# Editing a nanobody against a DUF7455 protein

How can a binder cover exposed hydrophobic side chains while satisfying the polar groups between them? This site on a DUF7455 domain-containing protein from Actinomycetes mixes leucine and methionine with histidine, amides and aspartate. All structures and binding outcomes here come from computer prediction, not measurement.

Target sequence: MNVSSVLNQSASQAVEPLNVADRCDLCGARAYMRAVLMNGPLLFCAHHGKANLEALRAQALRIDDFTDELD

Starting nanobody: QVQLQESGGGLVQPGGSLRLSCAASGFTSRIITMYWVRQAPGEGREWVSVIRISRGSTYYADSVKGRFTIARDNVKNTLYLLMDSLKSDDTAVYYCAALVFDPRTDLLSIHWGQGTQVTVSS

The predicted pose of the binder on its target:
């Protein structure tokens, strides 16, 4: 696998889903949002993720938002 | 209430070294992530280095990798940026920033220091 192939695969694929083992870094509840920072991801439950979305967008490279799966 | 105070900036020749410090006070146990951010004249802010407090993981912008080191002293609640092999392009105001979680409101907020000037000039 060359670098170009890896980059194309990352760009064309859906982001990795979150599951029951993924926990909010603030409270420990199941995570439904991932903020990808330069030094790795922070995970958030729907409550903390939605409450803080603007602050997270200001610093994250990418936000993976799965909170619509709750409805 | 997290408060941040930077120090250690100054005038240095190319190839020189500086150590910046950022003293944190207040509810420092609620800090999630700390940053060094710089702003050169006439430019936007650039993330220089990041440290995630609980896991200790670090990041460096490509422009400073191998020359700058972020470190934290948990006892003193002080963040450092060790800058080696400085170049004229490193001239900027350097800000310390912290991502803070307030459990009373369930909100994150970014707290900024006042900045410290670093000038690299012969």
């Amino acid at each position: 696998m060359n670098v170009s192939s890896v980059l194309n695969q990352s760009a064309s694929q859906a982001v990795e889903p979150l599951n029951v083992a993924d926990r909010c870094d603030l409270c420990g509840a199941r995570a439904y949002m991932r903020a990808v920072l330069m030094n790795g991801p922070l995970l958030f439950c729907a409550h903390h993720g939605k409450a803080n979305l603007e602050a997270l967008r200001a610093q994250a490279l990418r936000i993976d938002d799965f909170t619509d799966e709750l409805d | 209430q997290v408060q941040l105070q930077e120090s250690g900036g100054g005038l240095v020749q190319p190839g020189g070294s500086l150590r910046l410090s950022c003293a944190a006070s207040g509810f420092t146990s609620r800090i999630i992530t700390m940053y060094w951010v710089r702003q050169a004249p006439g430019e936007g802010r650039e993330w220089v280095s990041v440290i995630r407090i609980s896991r200790g993981s670090t990041y460096y912008a490509d422009s400073v990798k191998g020359r700058f080191t972020i470190a934290r002293d948990n006892v003193k609640n002080t963040l450092y940026l060790l800058m080696d092999s400085l170049k004229s392009d490193d001239t900027a105001v350097y800000y310390c920033a912290a991502l803070v979680f307030d459990p009373r409101t369930d909100l994150l907020s970014i707290h900024w220091g006042q900045g410290t000037q670093v000038t690299v000039s012969s």

Numbering is sequential along each chain, not by an antibody scheme. Each variant is built on and compared with the template, the best design so far.

## Leu99His

The binder's Leu99, in CDR3, only grazes target Leu42 and Gln59. What does histidine do here?

It brings a predicted gain and enters the template. His99 rests against Leu42 and hydrogen-bonds to Gln59, probably engaging a surface that leucine underuses, although some contacts elsewhere are lost.

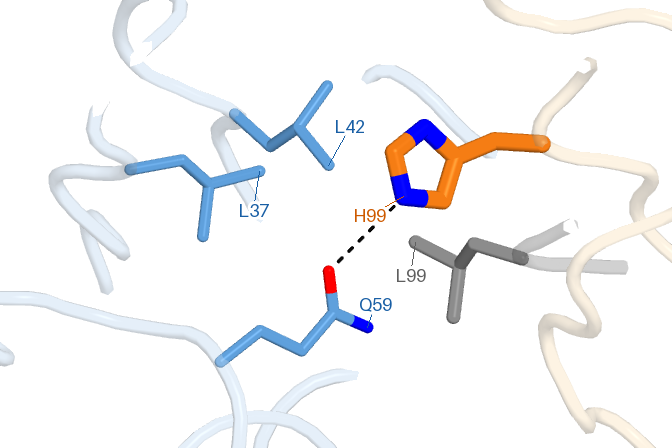
Leu99His, with the old side chain gray, the new one orange, and target Leu37, Leu42 and Gln59 blue. Only one of the repeated predictions is pictured each time, with dashes for its possible hydrogen bonds; only those that persist from model to model count as bonds in the text.

## Phe101Val

In CDR3, Phe101 lies against target Leu26 and His48. How does valine compare?

Computed binding goes down. No reliable pose emerges, but valine may be too short to span both residues.

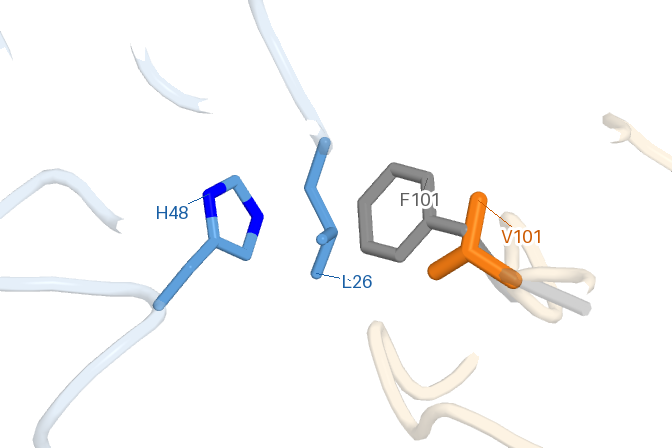
Phe101Val beside target Leu26 and His48.

## Phe101Leu/Asp106Leu

Phe101 contacts target Leu26 and His48, while CDR3's Asp106 hydrogen-bonds to target His47, His48 and, through its backbone, Asn52. What if both become leucine?

The predicted loss is large, and the pose is uncertain. Losing the ring, the carboxylate or both could be responsible.

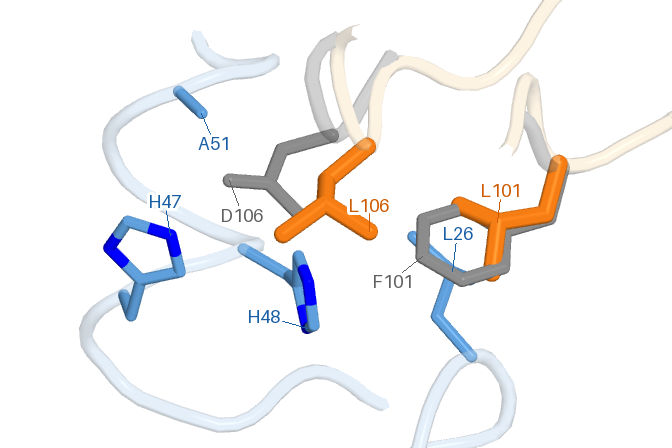
Phe101Leu/Asp106Leu laid onto the earlier pose, with target Leu26, His47, His48 and Ala51.

## Phe101Tyr

What happens when the Phe101 ring, against target Leu26 and His48, acquires a hydroxyl?

The rank is about the same, and the template keeps phenylalanine. Tyrosine preserves both contacts and adds a hydrogen bond to His48, suggesting that the ring does most of the work.

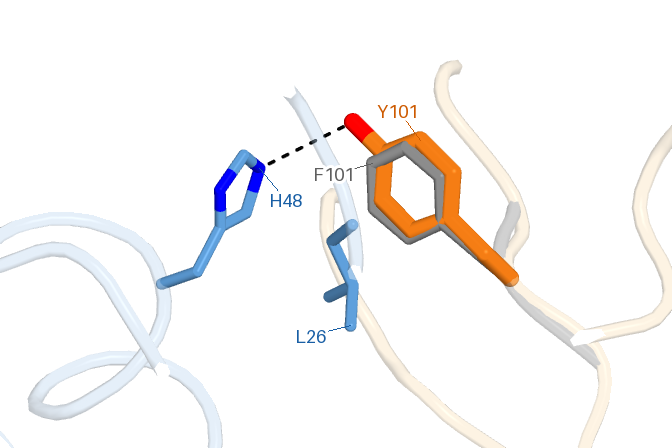
Phe101Tyr beside target Leu26 and His48.

## Arg55Trp

Arg55 in CDR2 forms a salt bridge with target Asp25. How does tryptophan fare?

This variant ranks lower. Trp55 finds no lasting contact, probably because a neutral ring cannot replace the charge pairing.

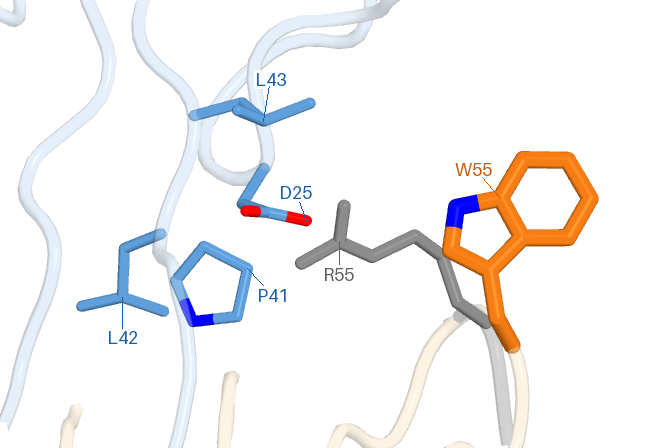
Arg55Trp with target Asp25, Pro41, Leu42 and Leu43.

## His99Phe/Ile110Phe

His99 meets target Leu42 and Gln59, and Ile110, also in CDR3, brushes Gln59. What does phenylalanine at both positions do?

Computed binding goes up, and both edits carry forward. Phe99 packs against target Ala55, Leu56 and Gln59, and Phe110 against Gln59. The binder's Arg30 also gains a hydrogen bond to the backbone of target Leu26. Broader coverage of the helix may explain the gain, but neither edit can be credited alone.

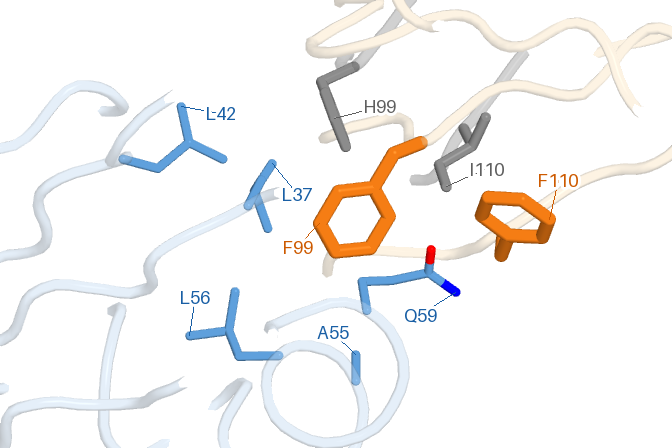
His99Phe/Ile110Phe with target Leu37, Leu42, Ala55, Leu56 and Gln59.

## Leu107Gln

CDR3's Leu107 lightly touches target Ala51 and Asn52. What follows from substituting glutamine?

A large predicted loss follows. Glutamine touches the same residues just as lightly, so the contacts do not explain it.

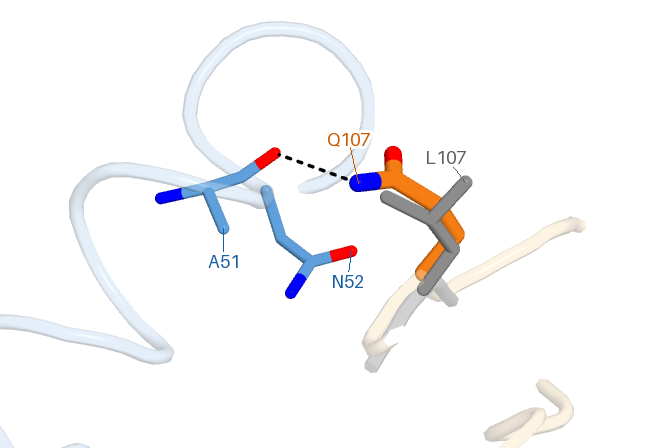
Leu107Gln near target Ala51 and Asn52.

## Arg30Pro

Arg30 in CDR1 hydrogen-bonds to the backbone of target Asp25 and Leu26 and leans on Leu26. Where does proline rank?

It ranks far lower and holds no steady contact. Proline cannot donate those hydrogen bonds, and its rigid ring may also distort the loop.

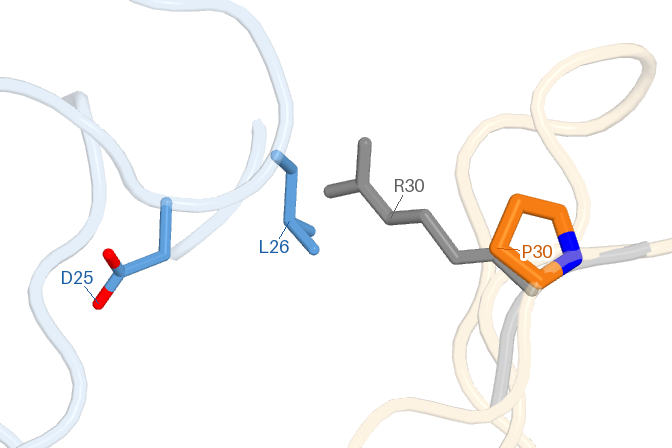
Arg30Pro near target Asp25 and Leu26.

## Arg52Leu

CDR2's Arg52 hydrogen-bonds to the backbone of target Pro41 and rests on target Leu42. What does leucine change?

Computed binding goes down. Leu52 still meets Leu42 while neighbouring contacts shift, so the missing hydrogen bond is a likely cause.

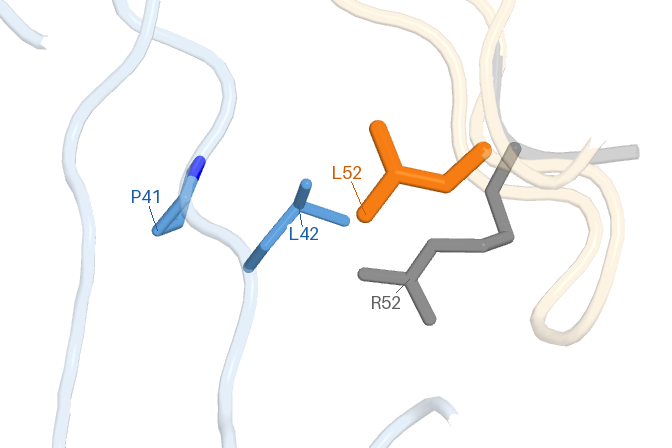
Arg52Leu with target Pro41 and Leu42, the old binder laid onto the new pose.

## Phe101His

How does histidine compare with Phe101 against target Leu26 and His48?

The variant ranks far lower. His101 keeps Leu26 but loses His48, and the binder's Arg30 loses its hydrogen bond to Leu26. Taken with valine and tyrosine, this suggests a preference for a large, six-membered aromatic ring.

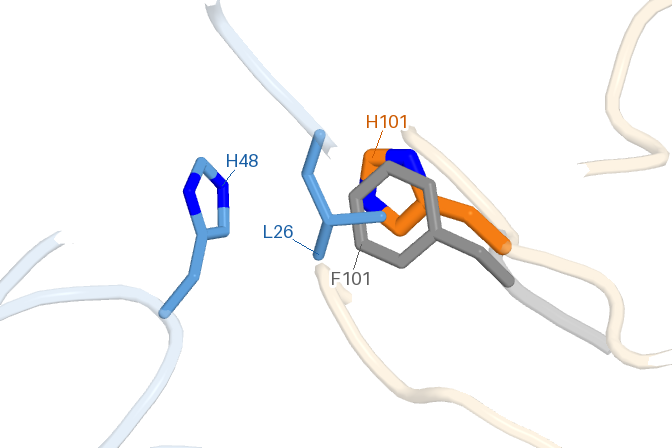
Phe101His beside target Leu26 and His48.

## Thr33Glu

Thr33 in CDR1 skims target Leu37 and Asn39. What is the effect of glutamate?

It yields a predicted gain and joins the template. Glu33 itself still only skims them, but the binder's Val50 now meets target Met38, and its Arg52 hydrogen-bonds to the Asn39 backbone. The benefit may be indirect.

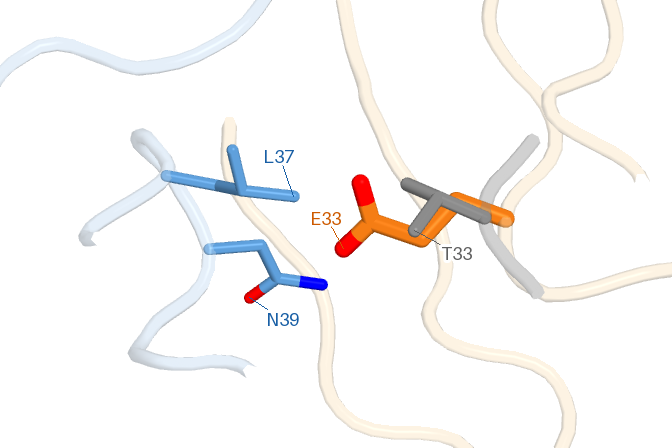
Thr33Glu near target Leu37 and Asn39.

## Glu33Ala

Glu33 has little contact with target Leu37 and Asn39. What if it is trimmed to alanine?

Computed binding goes down sharply, leaving no dependable pose. A polar side chain here may help organize its neighbours.

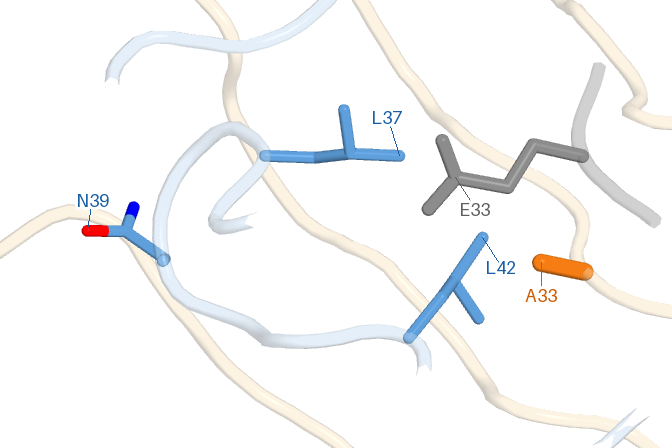
Glu33Ala near target Leu37, Asn39 and Leu42.

## Phe110Arg

The binder's Phe110 lies against target Gln59. How does arginine fare?

The result is a large predicted loss. Arg110 hydrogen-bonds to Gln59, but the binder's Phe99 loses target Leu56 and its Val50 loses target Met38. The new bond apparently cannot make up for the packing.

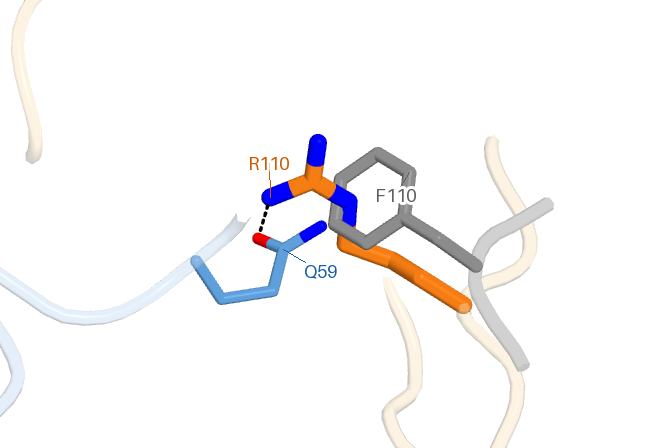
Phe110Arg beside target Gln59.

## Phe110Gln

What if neutral glutamine replaces the Phe110 ring on target Gln59?

This also ranks far lower. Gln110 hardly reaches Gln59, and contacts with target Met38 and Asn39 are lost, despite new ones to target Asp25. Both polar replacements point to the value of the ring.

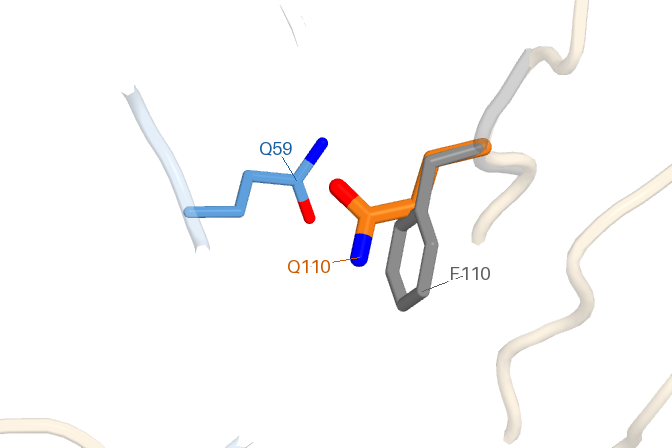
Phe110Gln beside target Gln59, the old binder laid onto the new pose.

## Ser57His

Ser57 in CDR2 hydrogen-bonds through its backbone to target Asn39. What does histidine do?

Computed binding is essentially unchanged, and serine stays. Although some nearby contacts disappear, the backbone bond survives, presumably because it needs no particular side chain.

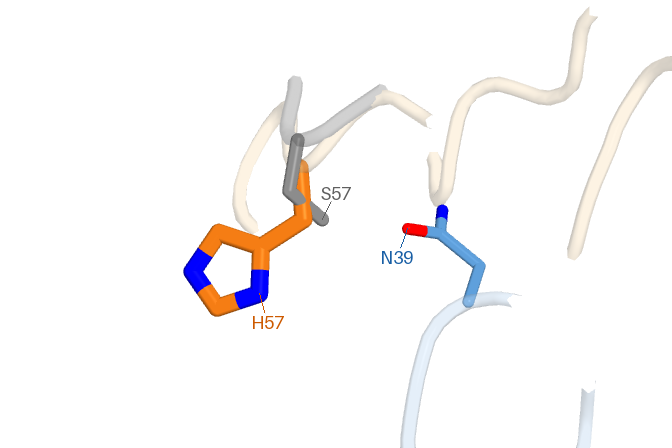
Ser57His beside target Asn39.

## Glu33Leu

Glu33 sits at the edge of target Leu37 and Asn39. Where does hydrophobic leucine rank?

It ranks far lower. Leu33 packs against target Leu37 and Leu42, but the binder's Arg52 loses hydrogen bonds to the backbone of target Asn39 and Gly40. The added packing seems to come at the expense of the polar network.

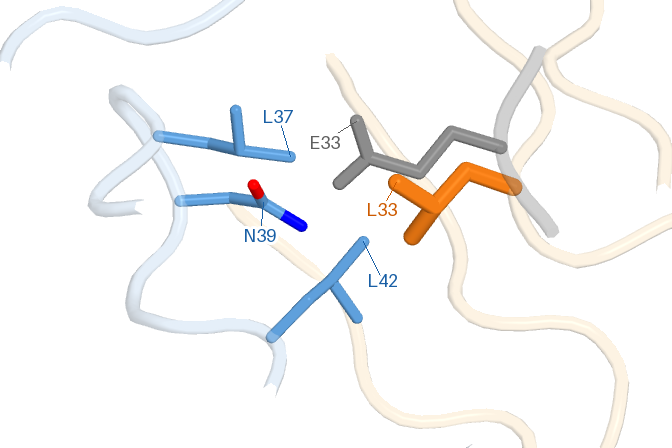
Glu33Leu with target Leu37, Asn39 and Leu42.

## Tyr59Phe

CDR2's Tyr59 covers target Met38 and Asn39. What happens without its hydroxyl?

The rank hardly moves, so the template retains tyrosine. Phe59 makes the same contacts, implying that the ring suffices.

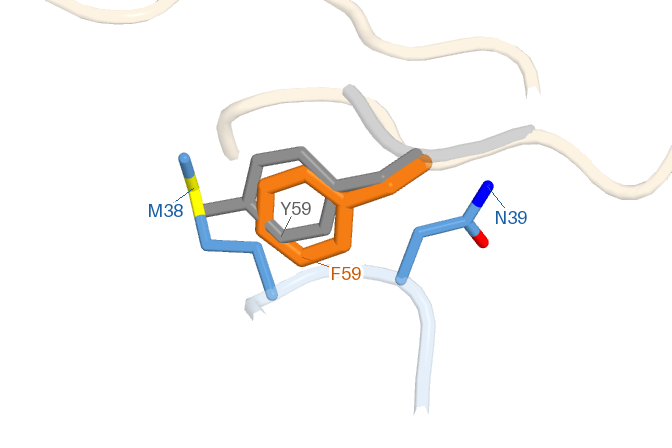
Tyr59Phe beside target Met38 and Asn39.

## Glu33Asn

How does a shorter, neutral asparagine compare with Glu33, which grazes target Leu37 and Asn39?

It ranks higher and is carried forward. Asn33 hydrogen-bonds to Asn39, the binder's Arg52 switches from that residue's backbone to its side chain, and Ser57 adds a bond to its backbone. An amide both donates and accepts hydrogen bonds, which may suit this network.

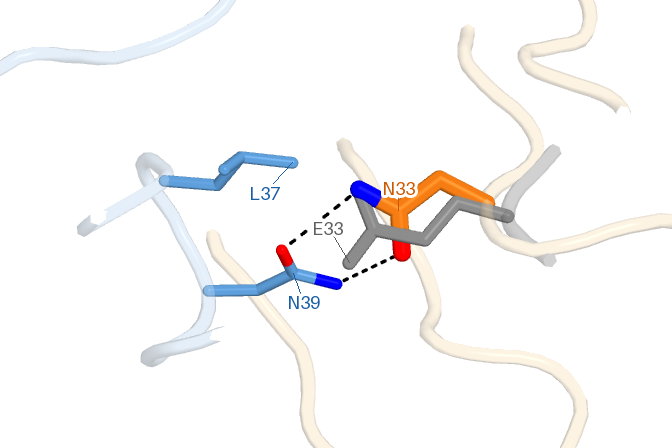
Glu33Asn beside target Leu37 and Asn39.

## The final design

The best design is Thr33Asn/Leu99Phe/Ile110Phe. It ranks far higher than the start, and its interface is predicted with confidence.

Final sequence: QVQLQESGGGLVQPGGSLRLSCAASGFTSRIINMYWVRQAPGEGREWVSVIRISRGSTYYADSVKGRFTIARDNVKNTLYLLMDSLKSDDTAVYYCAAFVFDPRTDLLSFHWGQGTQVTVSS

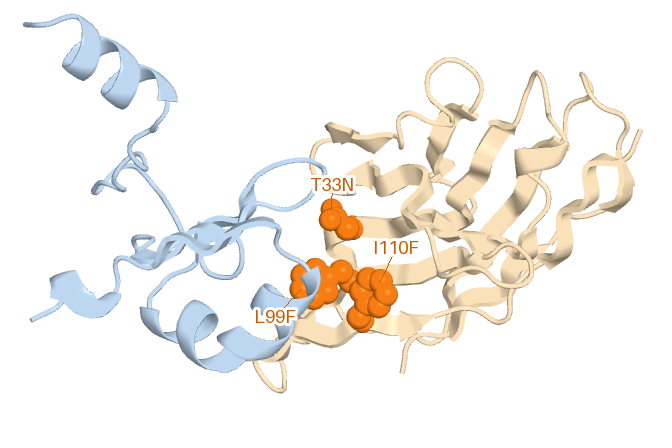
The final complex, with the target pale blue, the binder pale orange and the side chains that differ from the start as orange spheres.

## What this target wants

Along the target's helical surface, the predictions favor large hydrophobic side chains in CDR3. Phe99 and Phe110 gather around target Gln59, while phenylalanine or tyrosine at 101 spans target Leu26 and His48. The binder's Asp106 bonds to target His47 and His48, and its Leu108 covers target Phe44, Asn52 and Leu56, though neither is tested alone.

Along the target's loops, they favor polar partners: Arg30 and Arg52 for backbone hydrogen bonds, Arg55 for the charge of target Asp25, and Asn33 for target Asn39. Binder position 59 accepts tyrosine or phenylalanine, and 57 serine or histidine.

The predictions disfavor stripping those arginines of their polar groups, along with valine or histidine at 101, arginine or glutamine at 110, alanine or leucine at 33, and glutamine at 107. A lightly contacting residue is not necessarily free to change, and a new contact can cost more in computed binding than it adds.